Client: The target is an EthD domain-containing protein from Actinomycetes, with this sequence: MHKLLVLYPHPTDPEAFKAHYEGTHLPLAAKLPGMLDHRYTFEVHAEPESPYFALFEADFPDAATMAAALASPEGQAVQADVPNYATGGAVVLDYPVLTR

The starting minibinder is: SRRLRRLLRERLEGEGYSVEFQGSHNAVVEAGDRRFMAMFYRLDEDSVLVNVWAYRKSDDPEVRRVARKIAEAVREAFRRAQ

Here is the predicted structure of the unmutated complex.
Amino acid sequence: MHKLLVLYPHPTDPEAFKAHYEGTHLPLAAKLPGMLDHRYTFEVHAEPESPYFALFEADFPDAATMAAALASPEGQAVQADVPNYATGGAVVLDYPVLTR
Amino acid sequence: SRRLRRLLRERLEGEGYSVEFQGSHNAVVEAGDRRFMAMFYRLDEDSVLVNVWAYRKSDDPEVRRVARKIAEAVREAFRRAQ
Repeated sequence: MHKLLVLYPHPTDPEAFKAHYEGTHLPLAAKLPGMLDHRYTFEVHAEPESPYFALFEADFPDAATMAAALASPEGQAVQADVPNYATGGAVVLDYPVLTR
Repeated sequence: SRRLRRLLRERLEGEGYSVEFQGSHNAVVEAGDRRFMAMFYRLDEDSVLVNVWAYRKSDDPEVRRVARKIAEAVREAFRRAQ
């Protein structure tokens, strides 16, 4: 299991972010080849306050499947759409999932 | 890596750009009054996927030229950081 995690710092217009994200970006992300599941939130809690407005997670069988997804036309479309809503930027991370 | 970040920063600042890393796979690059997202992902030991685009879409050929220059800088930094 390999996970993609995207953390979004606070955008200049949170309502515009949510509208574009759910109306345009998530439909694009849903087309990623080989993705097992995905989820998101607009409520990221931390003390004294969260540096992040939103979070996205996607599960892949392995790192190679994730790399192929990101390199695909679908992955390129997802990446190209990020600037349309992420005025605070994006932090993109990936890691193997370890279980005990 | 620290080496990758240092090499990329040096290359871009030498062009008069500024760079802010926002994770291991992306950076914001500012060139004049334009902002670019650079996303990069190592596919294997010898190759890297690089995508660079302006935050505001534009038909200006200069925007495309700057995006290509940033992408070349990323690829070079990856090669040198090994």

Consultant: Every structure and binding outcome here is computed rather than measured.

Client: The first trial changes the binder with Leu43Phe and Tyr55Phe. What happens?

Consultant: Predicted binding stays about the same, so the starting design remains the baseline. In the binder's third strand, Phe43 rests against target Ala67 just as leucine does. In a loop, Tyr55 lies against target Pro83, whereas Phe55 only grazes Pro83 and Ala86. Binder Met37 gains contact with target Gly89, which may offset that loosening.

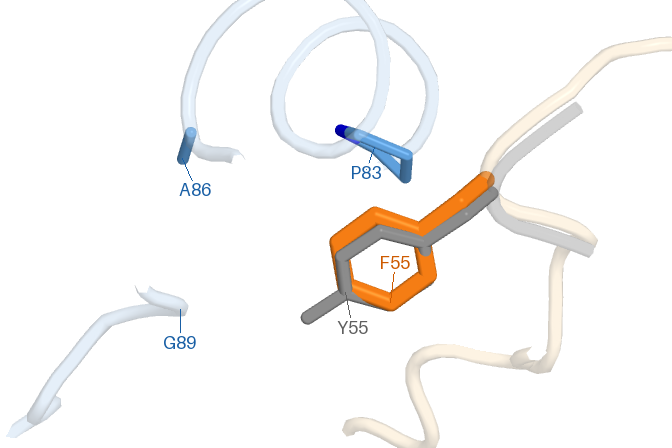
Tyr55Phe near target Pro83, Ala86 and Gly89, with the old side chain gray, the new one orange and target residues blue. In every panel, a dashed line is a polar contact in that particular model; the text follows the consensus of the predictions, so the two can differ.

Client: What about Asn26Tyr with Arg35Leu?

Consultant: The pair is predicted to diminish binding and is dropped. Asn26, in the second strand, hydrogen-bonds to the backbone of target Ala90 and Val92, while Arg35 only brushes target Thr87. The variant cannot be placed reliably, but tyrosine probably cannot reproduce the small amide's bonds.

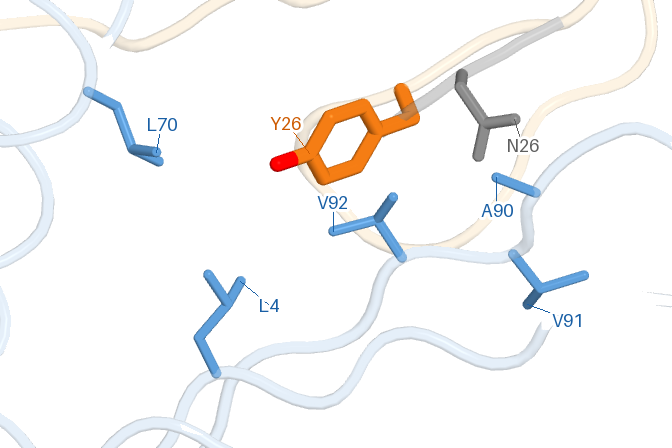
Asn26Tyr beside target Ala90, Val91 and Val92.

Client: And Tyr41Phe with Lys57Pro?

Consultant: Binding is about as likely as before, by the model, and the baseline stands. Without its hydroxyl, the third-strand ring at 41 trades target Leu70 for Gln79. Loop position 57 stays peripheral, skimming target Thr87 instead of Asn84, and binder Met37 again picks up target Gly89.

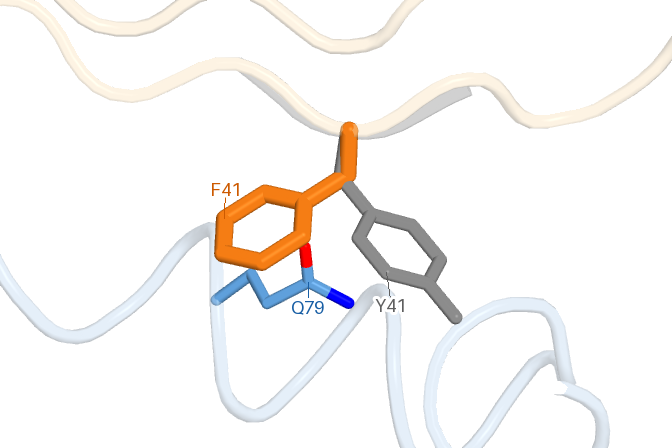
Tyr41Phe near target Gln79, with the old binder laid onto the new pose.

Client: How do Met37Leu and Asn51Leu fare?

Consultant: This variant is less likely to bind, by the model, and is set aside. Met37 has only glancing contact with target Pro83 and Ala90, but Asn51, in the fourth strand, hydrogen-bonds to target Gln79. A leucine side chain cannot make that bond. This is a plausible cause, though the new contacts are uncertain and neither change is tested alone.

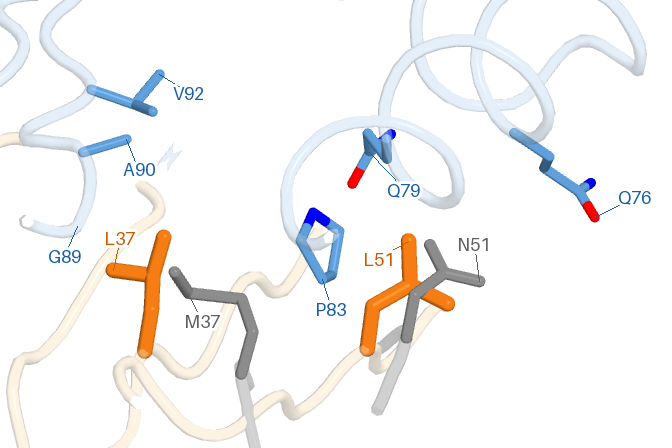
Asn51Leu and Met37Leu with target Gln79, Pro83 and Ala90.

Client: What comes of Gln22Asp plus Asn26Trp?

Consultant: They are predicted to diminish binding, so neither is kept. Gln22, in the first strand, joins Asn26 in bonding to the target backbone at Ala90. No dependable arrangement emerges for the variant. Aspartate is shorter and lacks the amide's hydrogen-bond donor, while tryptophan is bulky, so either could spoil the fit.

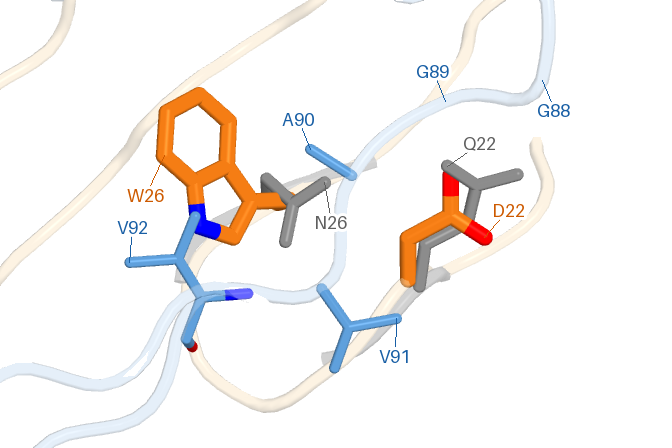
Asn26Trp and Gln22Asp along target Gly88 to Val92, with the variant laid onto the earlier design's pose.

Client: Suppose the changes are Gln22Arg and His25Ser?

Consultant: Binding becomes less likely, by the model, and the baseline holds. Binder His25 sits in a loop against target Val92 and Leu93 and hydrogen-bonds to Asp94. Serine may be too small to do the same, and arginine may not preserve Gln22's backbone bond. The variant's position is too uncertain to tell.

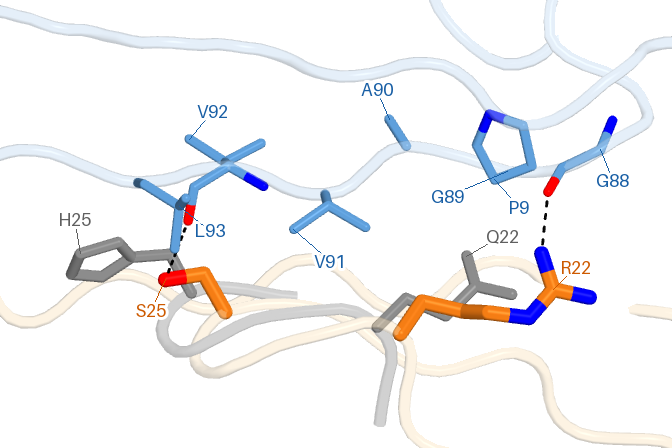
Gln22Arg and His25Ser near target Ala90, Val92 and Leu93.

Client: What does Asn26Gln do alongside Tyr41Phe?

Consultant: The combination is predicted to diminish binding and is discarded. Its contacts cannot be assigned with confidence. Since Tyr41Phe is tolerated in its earlier pairing, suspicion falls on Gln26. It keeps the amide, but an extra carbon could put that group out of register with the backbone of target Ala90 and Val92.

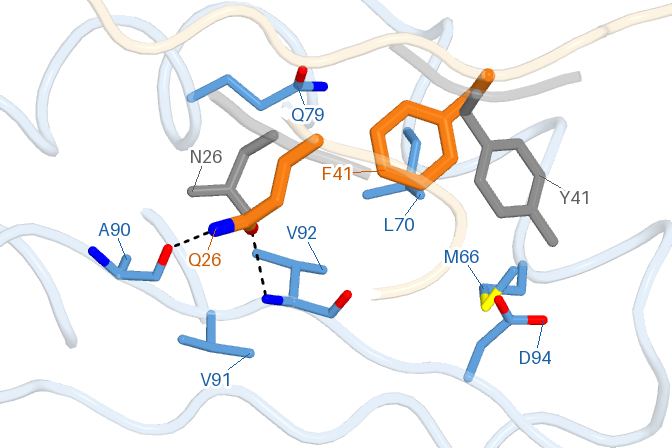
Asn26Gln and Tyr41Phe with target Leu70, Gln79, Ala90 and Val92.

Client: How about Met39Phe and Trp53Tyr?

Consultant: Together they are predicted to boost binding greatly, and this becomes the baseline. In the third strand, Phe39 keeps methionine's contact with target Gln79 and also reaches Val82. In the fourth, Tyr53 retains target Gln79 and Ala80 but gives up tryptophan's contact with Pro83.

Elsewhere, binder Ser24 gains a backbone-to-backbone hydrogen bond with target Val92, while binder Gln22 and His25 settle against target Ala90 and Asp94, respectively. A rigid nonpolar ring at 39 and a smaller ring at 53 may seat the whole sheet better, but the credit belongs to the pair.

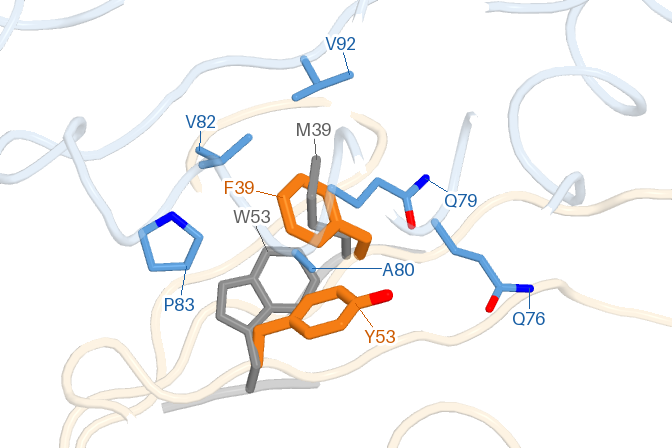
Trp53Tyr and Met39Phe beside target Gln79, Ala80, Val82 and Pro83.

Client: On that baseline, what follows from Tyr41Phe and Ala54Pro?

Consultant: Predicted binding hardly moves, and neither is adopted. Tyr41 now lies against target Met66, Ala67 and Leu70 and hydrogen-bonds to Asp94; Phe41 contacts Leu70 and Val92. Position 54 grazes target Pro83 either way. Binder Gln22 loses its packing with target Ala90, and binder Arg35 loses a bond to the target's Thr87 backbone, apparently at little net cost.

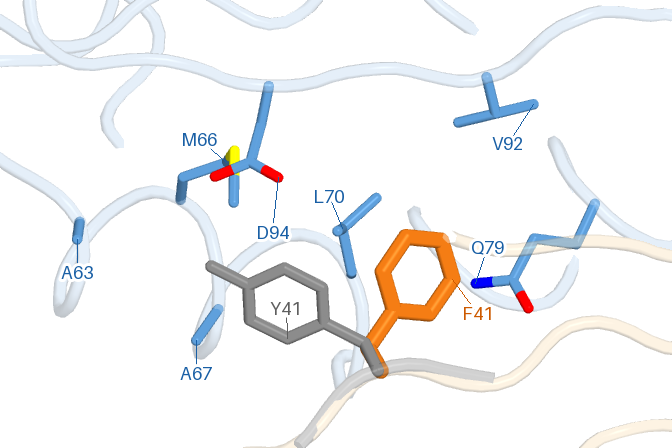
Tyr41Phe among target Met66, Ala67, Leu70, Val92 and Asp94.

Client: And His25Asn with Ala38Met?

Consultant: That design is less likely to bind, by the model, and is not kept. Asn25 preserves the hydrogen bonds to target Val92 and Asp94 and still leans on Val92, but lacks histidine's packing against Leu93 and Asp94. Position 38 has no persistent target contact in either form, and binder Arg35 loses its bond to target Thr87. The histidine ring may therefore matter beyond its hydrogen bonding.

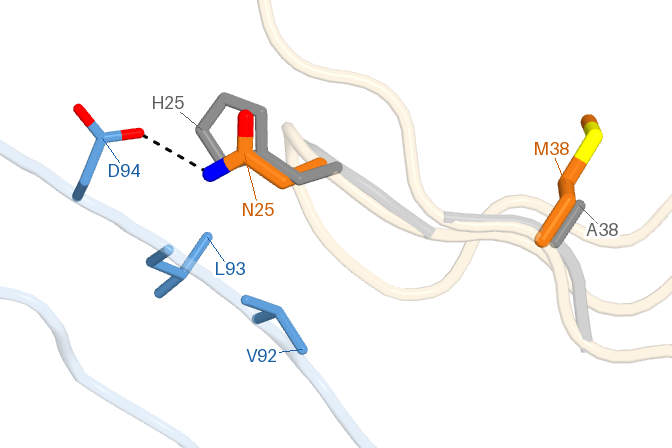
His25Asn and Ala38Met, shown with target Val92, Leu93 and Asp94.

Client: What is the effect of Arg35Lys and Leu49Asn?

Consultant: They leave predicted binding essentially level, so the baseline stays. Lys35 lacks arginine's bond to the backbone of target Thr87. In the fourth strand, Asn49 keeps leucine's contact with target Ala71 but loses Leu70, and binder Tyr41 parts from target Met66. These lost contacts seem dispensable.

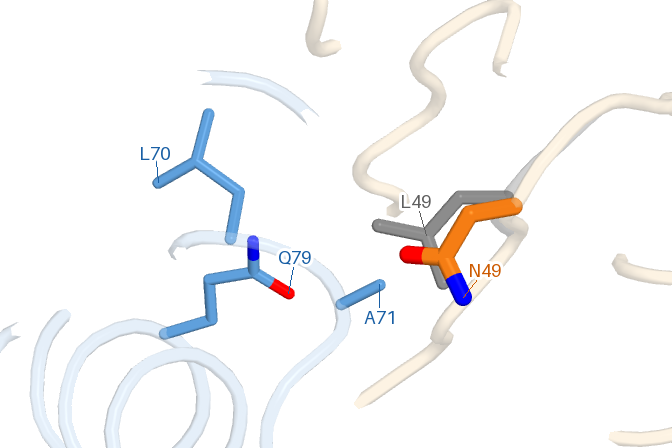
Leu49Asn near target Leu70, Ala71 and Gln79.

Client: Where do Phe39Tyr and Tyr55Arg lead?

Consultant: They are predicted to diminish binding sharply and are dropped. In the baseline, Phe39 meets target Gln79 and Val82, and Tyr55 covers target Pro83. The variant has no trustworthy placement. A hydroxyl near nonpolar Val82 could be costly, as could replacing a ring against proline with a flexible, charged chain.

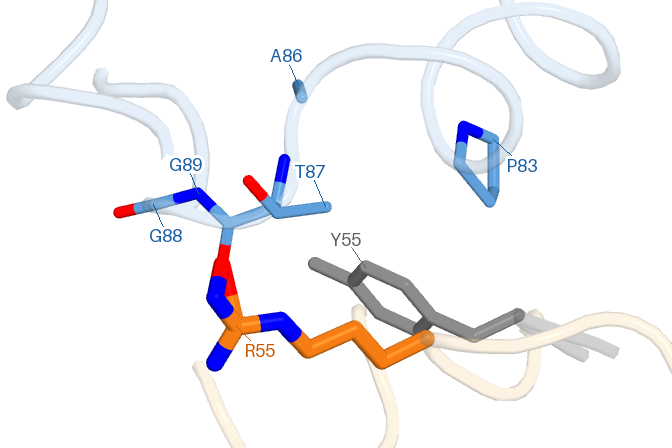
Tyr55Arg beside target Pro83 and Ala86 to Gly89.

Client: What about Gly23Glu with Ser24Phe?

Consultant: Binding is far less likely, by the model, so both are left behind. Gly23 skims the target from Ala90 to Leu93, and Ser24 pairs its backbone with target Val92. The new contacts are unresolved, but larger side chains may obstruct this close approach, and losing glycine may restrict the bend into the loop.

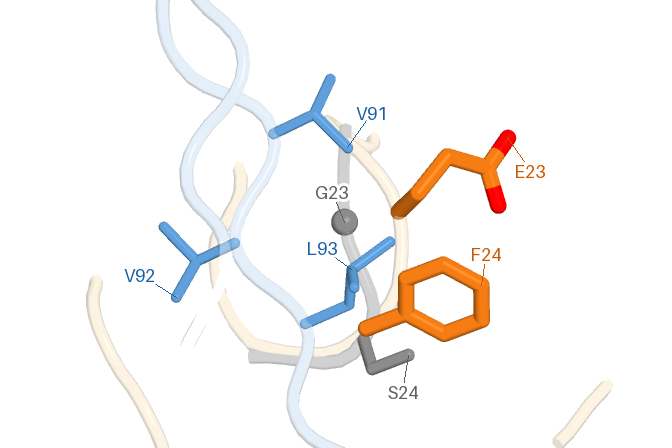
Ser24Phe and Gly23Glu next to target Val91, Val92 and Leu93.

Client: How does Tyr41Phe fare with Ser58Asp?

Consultant: This pair is predicted to boost binding, and both enter the baseline. Phe41 again contacts target Leu70 and Val92, giving up Met66, Ala67 and the bond to Asp94. Loop position 58 has no lasting target contact before or after, while binder Tyr55 gains a hydrogen bond to the backbone of target Ala86. Tyr41Phe brings no gain in its other pairings, so Asp58 may contribute indirectly, though the contacts do not show how.

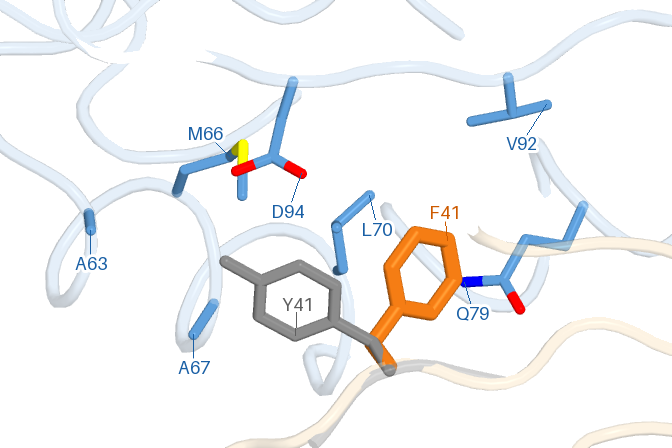
Tyr41Phe with target Met66, Ala67, Leu70, Val92 and Asp94.

Client: What happens with Asn26Phe and Phe39Tyr?

Consultant: The design is much less likely to bind, by the model, and is discarded. Phe26 lies against target Gly89, Ala90 and Val92 but cannot form asparagine's hydrogen bonds. Tyr39 keeps target Gln79 and loses Val82. Binder Met37 shifts from target Gly89 to Pro83, binder Gln22 loosens from target Ala90, and binder Tyr55 loses its bond to target Ala86. Both changes echo earlier setbacks, so either may be responsible.

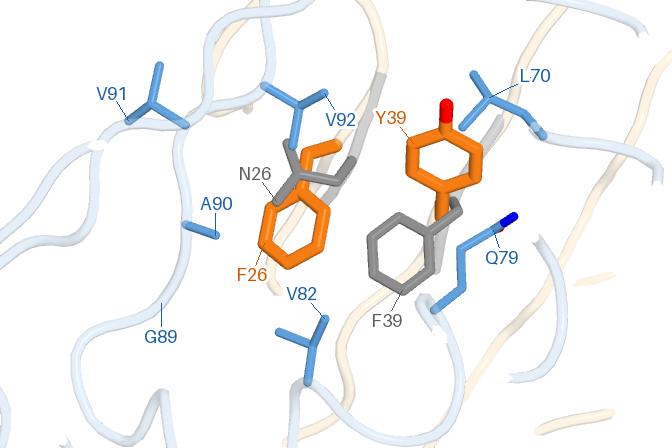
Asn26Phe and Phe39Tyr near target Gln79, Val82, Gly89, Ala90 and Val92.

Client: And Gln22Ile with Asn51Gln?

Consultant: These are predicted to diminish binding substantially, leaving the baseline in place. Ile22 still touches target Gly89 and Ala90 but forfeits the bond to Ala90's backbone. Gln51 keeps the bond to target Gln79 and adds contact with Gln76. Binder Met37 loses target Val82, and binder Tyr55 its bond to target Ala86. The missing amide at 22 is a likely cause, although the longer Gln51 might also displace its neighbors.

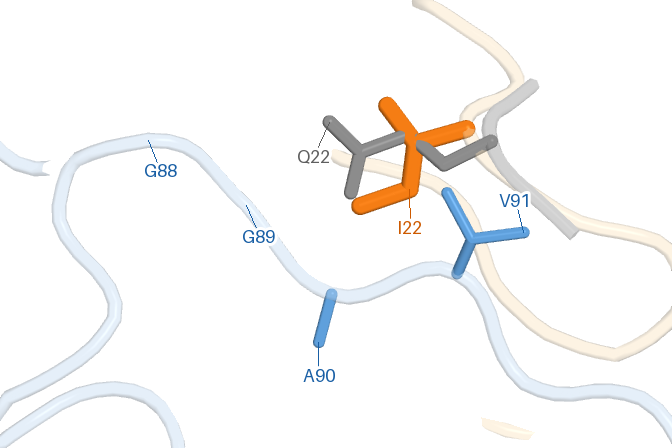
Gln22Ile beside target Gly88, Gly89, Ala90 and Val91.

Client: What do Val28Ile and Leu49Ser do?

Consultant: They make binding more likely, by the model, and both are carried forward. In the second strand, Ile28 just reaches target Gly89, whereas valine has no steady contact. Ser49 gives up leucine's packing against target Leu70 and Ala71, merely brushing the latter. Binder Phe41 and Leu43 now meet Ala71, while binder Met37 and Phe41 lose target Val82 and Val92, respectively. A smaller residue at 49 may let its neighbors approach the helix, though its effect cannot be separated from Ile28's.

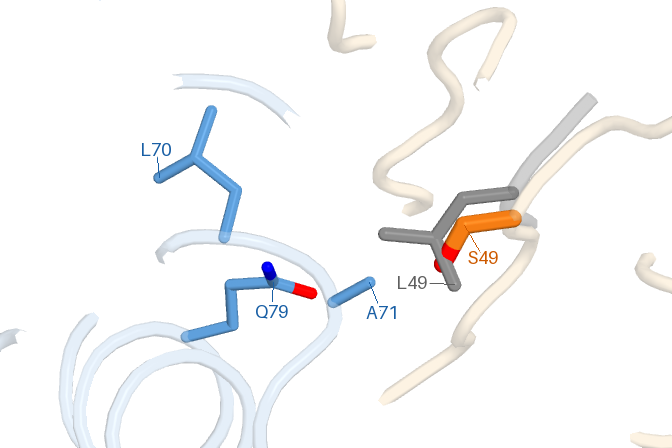
Leu49Ser near target Leu70, Ala71 and Gln79.

Client: How do His25Tyr and Met37Glu turn out?

Consultant: They are predicted to diminish binding greatly and are not adopted. Tyr25 retains histidine's contacts with target Val92 and Asp94, including the hydrogen bond. Glu37 only grazes target Pro83 and Gly89, whereas methionine rests against Gly89, and binder Leu43 loses target Ala67. These modest shifts do not fully explain the drop; placing a charge beside a largely nonpolar patch may be part of it.

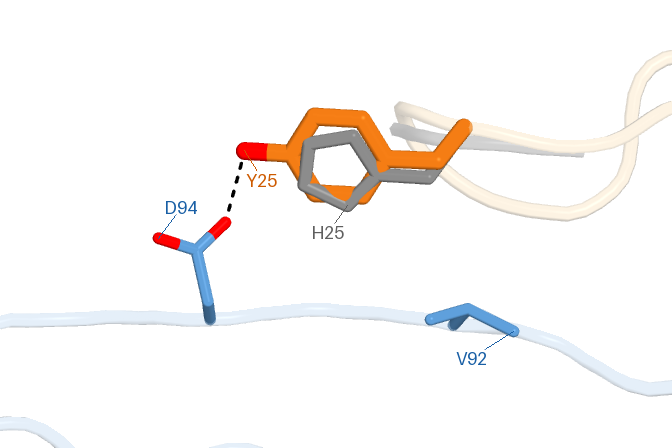
His25Tyr with target Val92 and Asp94.

Client: Which design is best overall?

Consultant: The one carrying Val28Ile, Met39Phe, Tyr41Phe, Leu49Ser, Trp53Tyr and Ser58Asp. By the model, it is far more likely to bind than the start, and its interface is confidently predicted.

Its sequence is: SRRLRRLLRERLEGEGYSVEFQGSHNAIVEAGDRRFMAFFFRLDEDSVSVNVYAYRKDDDPEVRRVARKIAEAVREAFRRAQ

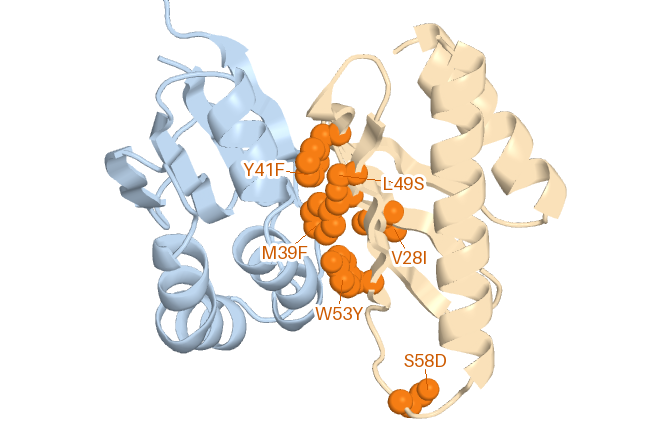
The final complex, with the target pale blue, the binder pale orange and side chains that differ from the start as orange spheres.

Client: So what does this target want from a binder?

Consultant: Along the target's loop and strand from Gly88 to Asp94, the predictions favor precise hydrogen bonding. Binder Gln22 and Asn26 offer amides to the target backbone, binder Ser24 pairs its backbone with target Val92, and binder His25 supplies both a ring and a bond to target Asp94.

Against the target's helices, they favor aromatic and nonpolar side chains: binder Phe39 on target Gln79 and Val82, Tyr53 on Gln79 and Ala80, Phe41 on Leu70 and Ala71, and Leu43 on Ala67 and Ala71. Binder Tyr55 covers target Pro83 and bonds to Ala86, binder Asn51 bonds to target Gln79, and binder Met37 rests on target Gly89. Binder position 49 can be small.

With the caution that every change comes paired, the predictions favor a binder that avoids replacing the amides at 22 and 26, adding bulk at 23 and 24, or removing the histidine at 25. They also weigh against a hydroxyl on the ring at 39, a charge at 37 or 55, and leucine or glutamine at 51.